Sequence changes in a minibinder against a YgiT-type zinc finger domain protein

The target is a YgiT-type zinc finger domain protein from unclassified Candidatus Bathyarchaeota.

Target sequence: MAKCHFCGGEIVKGKKTFTITRGDYHVIIRDIQTDVCSQCEEAYYDPQQGKAIEEILKTLDDQVKRLQTPIPSTKS

Starting binder sequence: MSLEDMAYTFYMIALDSQNSPKRLARKVRMFIRRYGVSSRRARRLMRLQRRAARQARRSHEGYERLAWELAMEMARIAMQ

Computed backbone of the complex, before any changes:
């Protein structure tokens, strides 16, 4: 049974809203189903969930930059 | 459980705190207290956190690099 690294509370199944603001966008991902400390509410994402979140951020970084870049003069 | 898996847990907490440097600083101090981290290592952790906080609004790549360094150090402590 895992204990929270910060407060020693029990880790239980719960949900967490992931929020991040970067210079060009804000992300809010509500109700991610993950492990959460019952005492301090810190979320403990597994590697697959963490990777999924990182891929979302990378995609946003790339596409926001593309939307902010003038369309090239070359077309099909 | 590998060192990298443990570090990833701390790394995601740091990412979730990018917009709240005070929250991350508090969590690092709670970790220091809970693990009885030596003064030398505690200063290293807090220095990494402050460097990450300075990057939070300037460079997401810079923040992520420093957040990973912080997470790895915390993981090494948690696993010894």
């Amino acid at each position: 049974m895992a204990k929270c690294h910060f407060c020693g509370g029990e880790i239980v199944k719960g949900k967490k809203t992931f929020t991040i603001t970067r210079g060009d966008y804000h992300v809010i991902i509500r109700d991610i189903q993950t492990d959460v400390c019952s005492q301090c509410e810190e979320a403990y994402y597994d590697p697959q969930q963490g990777k999924a979140i990182e891929e979302i951020l990378k995609t946003l970084d790339d596409q926001v930059k593309r939307l902010q870049t003038p369309i090239p003069s070359t077309k099909s | 459980m590998s060192l990298e898996d443990m570090a990833y847990t701390f790394y995601m907490i740091a990412l979730d705190s990018q917009n709240s440097p005070k929250r991350l600083a508090r969590k690092v101090r709670m970790f220091i207290r809970r693990y009885g981290v030596s003064s030398r290592r505690a200063r290293r952790l807090m220095r990494l956190q402050r460097r990450a906080a300075r990057q939070a609004r300037r460079s997401h790549e810079g923040y992520e690099r420093l957040a990973w360094e912080l997470a790895m150090e915390m993981a090494r402590i948690a696993m010894q």

All structures and binding outcomes described here are computed predictions, with no affinity measurements behind them.

(1) The first variant carries R34H, in the binder's second helix. R34 hydrogen-bonds to the backbone of target C4 and lies against H5, F6 and G8. The change is predicted to be neutral, and the starting design remains the baseline. Histidine retains H5 and F6 but gives up the hydrogen bond and G8, which suggests that arginine's full reach is dispensable.

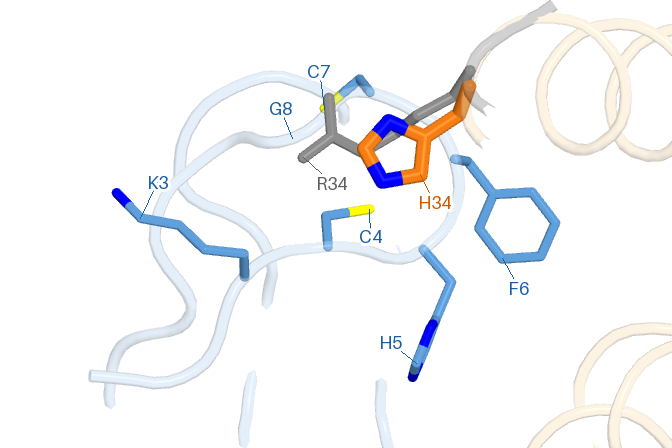
R34H beside target residues K3 to G8, with the old side chain in gray, the new one in orange and the target in blue. Each close-up shows one of several predicted models, with close polar atoms joined by dashes; the text goes by what most predictions agree on, which may be fewer bonds.

(2) Binder K27, also in helix 2, rests on target F6 and forms a salt bridge with E42. Under K27Q, predicted affinity holds steady, so the baseline stands. Glutamine still meets F6 and now hydrogen-bonds to E42, apparently an adequate substitute for the charge pair.

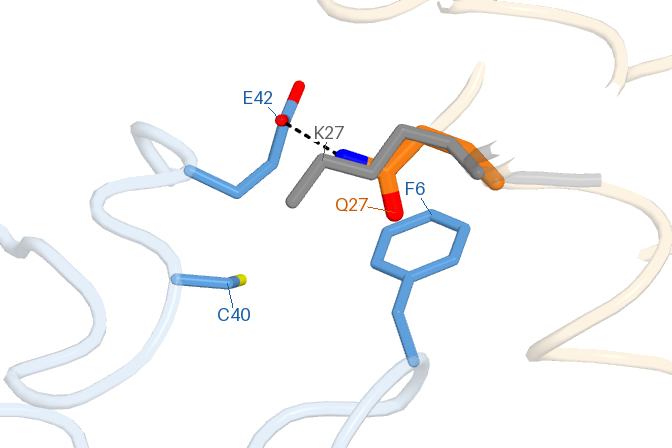
K27Q with target F6, C40 and E42.

(3) E61Q alters a residue in binder helix 4 that only grazes target K65. With this mutation, the variant is expected to match the baseline, and it is not adopted. Q61 makes no persistent contact, and so marginal an interaction probably leaves little to lose.

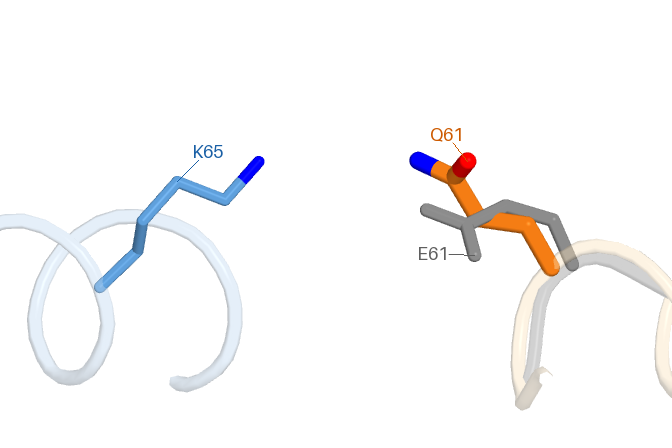
E61Q with target K65.

(4) Binder Y11, in helix 1, brushes target E54. Once Y11H is introduced, the modelled binding is neither tighter nor weaker, and tyrosine stays. Histidine gains a hydrogen bond to E54, whose benefit may be offset by the cost of taking both groups out of water.

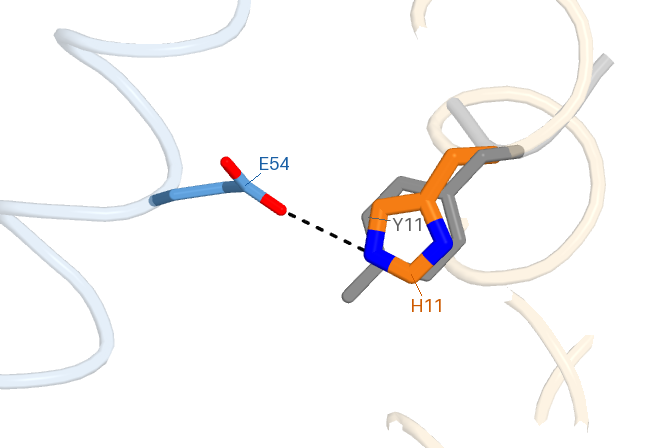
Y11H with target E54.

(5) D16Q changes a helix 1 aspartate that lies against target F18 and near the similarly charged E42. The prediction is a better binder, and this variant becomes the baseline. Glutamine preserves the F18 contact while removing the negative charge, so relief of repulsion is the likely explanation. An unfavorable approach between binder R23 and target K16 also disappears.

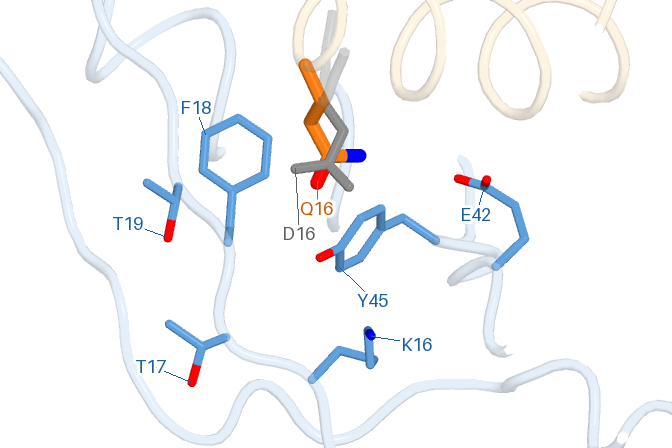
D16Q with target K16, T17, F18, T19, E42 and Y45.

(6) T9I and S17M enter helix 1 together. Binder T9 contacts target Y44, while S17 has no lasting partner. Under the pair, computed affinity rises, and both mutations are carried forward. I9 stays against Y44 and M17 skims E42, although binder R23 loses its salt bridge to E42. A more hydrophobic neighbor may suit the tyrosine ring, but the contributions of the two mutations cannot be separated.

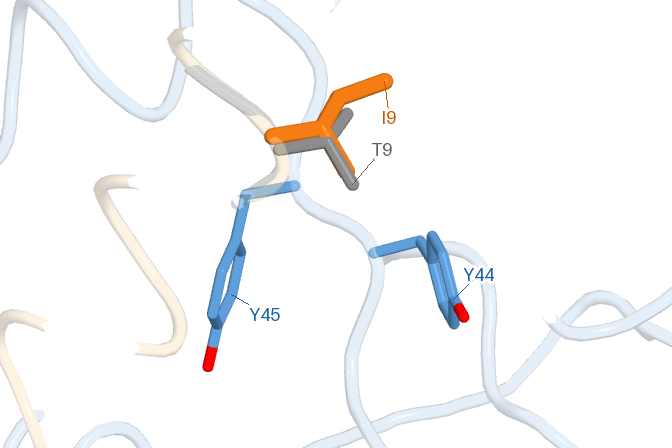
T9I with target Y44 and Y45.

(7) The next variant combines K27A and R34E in helix 2. K27 engages target F6 and E42, while R34 spans C4, H5, F6 and G8. The baseline is predicted to be the better binder of the two and is retained. A27 still touches F6 but cannot pair with E42, and E34 holds only H5. Since each position tolerates a milder substitution, the decline may reflect the combined loss of polar bonds and F6 coverage, or the added negative charge.

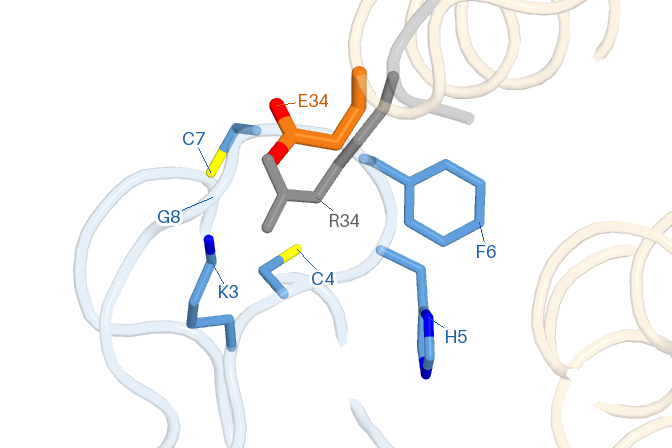
R34E with target residues K3 to G8.

(8) I13A and L15S replace two hydrophobic residues of helix 1, where I13 sits against target F6 and E42, and L15 against I20. Once they are introduced, the design becomes a weaker binder in the model, and both are discarded. A13 only grazes E42 and S15 scarcely reaches I20. Elsewhere, binder D5, E64 and M74 lose target P47, R22 and F6, respectively. Smaller side chains probably leave nonpolar surface uncovered, though neither mutation is tested alone.

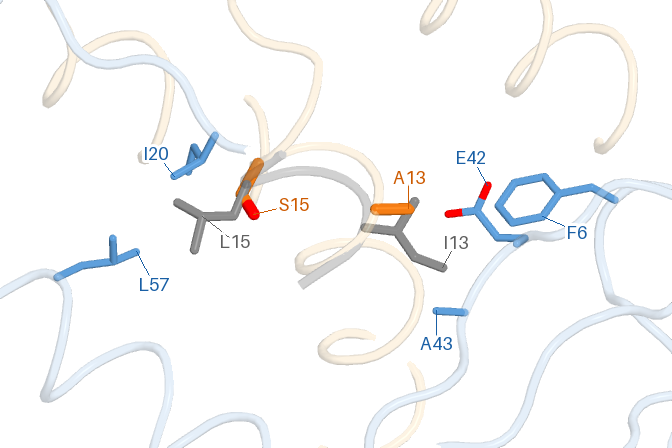
I13A and L15S with target F6, I20, E42, A43 and L57.

(9) M74K places a charge in helix 4, where methionine contacts target F6. The change is computed to be about neutral, leaving the baseline as it is. Lysine makes only glancing contact with F6, and binder R34 also loses that ring, while binder I13 gains target Y44. M74 thus seems a secondary part of the surface around F6.

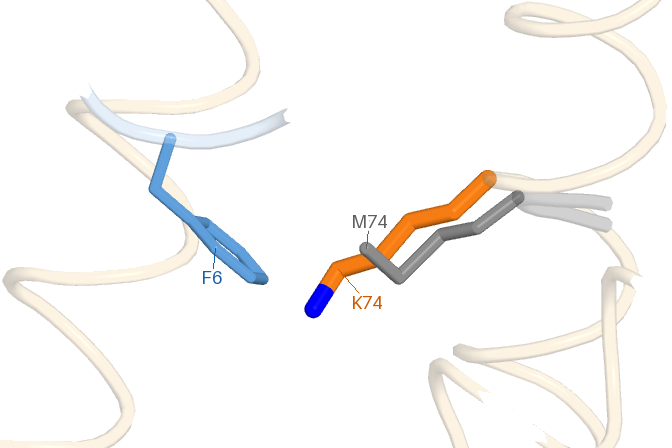
M74K with target F6.

(10) I9P and F10D alter neighbors in helix 1, where I9 meets target Y44 and F10 lies against H5 and F6. Under these mutations, predicted affinity falls sharply, and the baseline is kept. The variant cannot be placed reliably on the target, so its contacts are unknown. Proline may disrupt the helix, and aspartate would put a charge against aromatic surface. Either or both could be responsible.

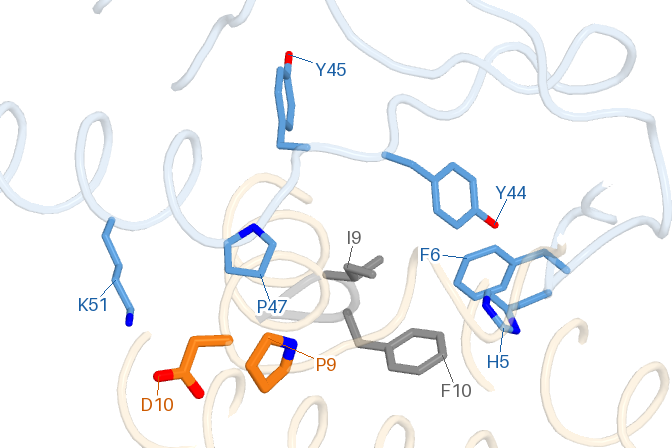
F10D and I9P, with the variant laid onto the earlier design's pose, beside target H5, F6, Y44, Y45, P47 and K51.

(11) Y8R replaces a helix 1 tyrosine that touches target K51 and hydrogen-bonds to E54. The variant is expected to outperform the baseline and takes its place. Arginine extends along P47, G50 and K51 and forms a salt bridge with E54, while binder Y11 settles against E54 too. The charge pair and broader contact appear to outweigh the nearby positive charge of K51.

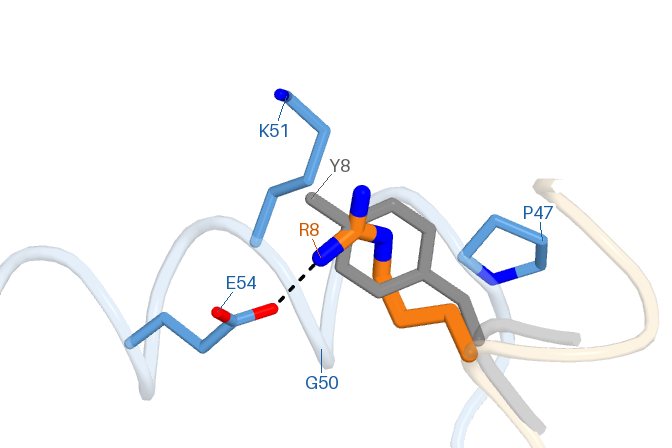
Y8R with target P47, G50, K51 and E54.

(12) Binder N19, in the loop after helix 1, hydrogen-bonds to the backbone of target T21. With N19H in place, predicted binding is essentially unchanged, and asparagine is retained. Histidine preserves the bond and adds packing against T21, while binder H60 loses packing with target D61. Either side chain seems able to satisfy the target backbone.

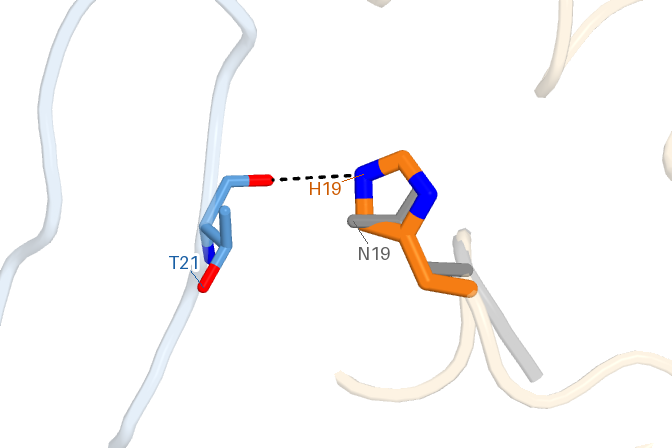
N19H with target T21.

(13) A78V enlarges a residue near the end of helix 4 that lightly touches target H5. The prediction is a neutral change, which is not taken forward. Valine makes fuller contact with H5, but binder N19 loses its bond to the target T21 backbone, and binder H60 its packing with target D61. These changes may cancel.

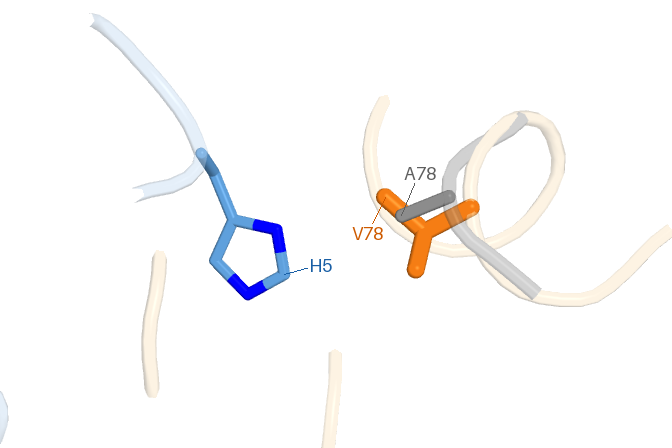
A78V with target H5.

(14) R8P in helix 1 is paired with A78D in helix 4. R8 runs along target P47, G50 and K51 and pairs with E54, whereas A78 just reaches H5. Under this combination, modelled affinity drops steeply, and neither mutation is kept. P8 has no stable contact, while D78 hydrogen-bonds to H5. Binder D5 also loses target P47, and binder E61 its salt bridge with target K65. Loss of arginine's contacts and distortion of the helix are plausible causes, but a penalty from D78 cannot be excluded.

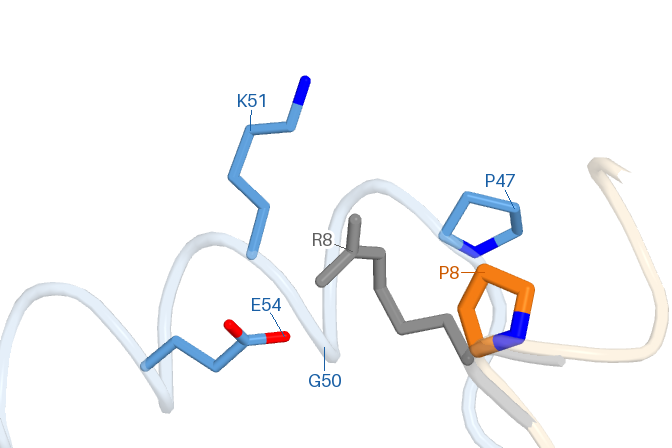
R8P with target P47, G50, K51 and E54.

(15) Y35K changes a helix 2 tyrosine that lies against target H5 and hydrogen-bonds to it. The variant is predicted to bind about as well as the baseline, which stays in place. Lysine reproduces both interactions, and binder F31 gains contact with H5, although binder R34 loses target F6. An aromatic ring appears unnecessary at position 35.

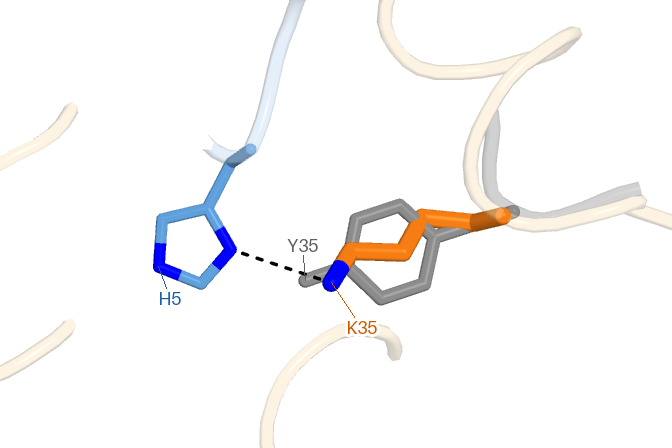
Y35K with target H5.

(16) R34K returns to the helix 2 arginine that bonds to the target C4 backbone and covers H5, F6 and G8. Once it is introduced, the design is computed to bind neither more tightly nor more weakly, and arginine remains. Lysine contacts the same residues without the hydrogen bond. Together with R34H, this suggests that covering the target loop matters more than that bond.

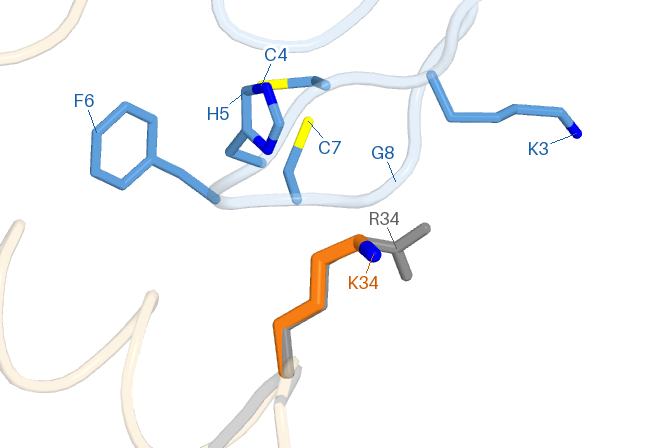
R34K with target residues K3 to G8.

(17) F10E replaces the helix 1 phenylalanine that rests against target H5 and F6. The prediction is a worse binder, so the baseline is retained. Glutamate touches and hydrogen-bonds to H5 but abandons F6. Binder R34 also loses F6, and binder Y35 its hydrogen bond to H5. A charged side chain probably cannot replace the aromatic packing here, a reading consistent with the earlier variant containing F10D.

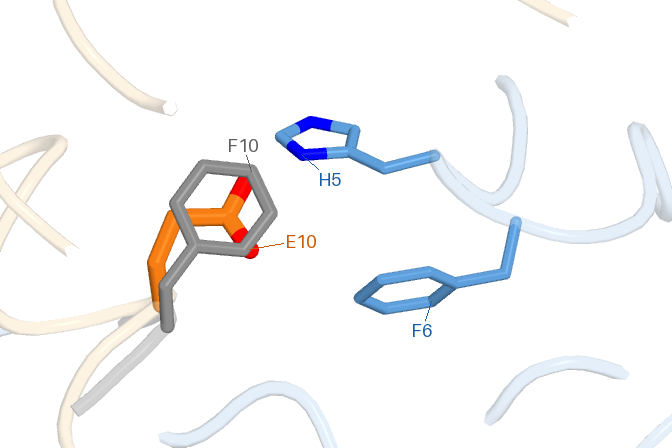
F10E with target H5 and F6.

The best design overall is the variant from paragraph 11, carrying Y8R, T9I, D16Q and S17M. Its interface is modelled with confidence, and it is predicted to bind far better than the starting design.

Final binder sequence: MSLEDMARIFYMIALQMQNSPKRLARKVRMFIRRYGVSSRRARRLMRLQRRAARQARRSHEGYERLAWELAMEMARIAMQ

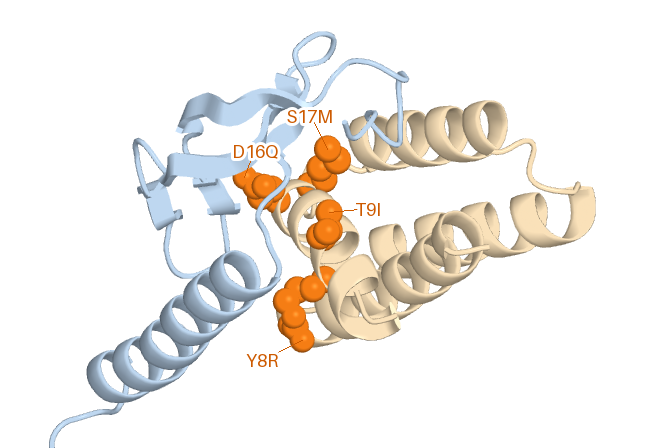
The final complex, with the target in pale blue, the binder in pale orange and side chains that differ from the start as orange spheres.

The predictions favor a binder that surrounds target H5 and F6 with largely nonpolar side chains. F10 has the most direct support, with I13, M30 and F31 also contacting F6. Along helix 1, the favored design places I9 against target Y44, M12 against F18 and I53, and L15 against I20, although these residues are not tested individually. The models prefer arginine at binder position 8, where it pairs with target E54, and neutral glutamine over aspartate at position 16, near target F18 and E42.

Binder positions 19, 27, 34 and 35 accept alternatives that preserve their main contacts, and the single substitutions at 11, 61, 74 and 78 make little predicted difference. The predictions argue against acidic residues at positions 10 and 16. On the less direct evidence of paired mutations, they also disfavor proline within helix 1, shrinking I13 and L15 together, and combining K27A with R34E.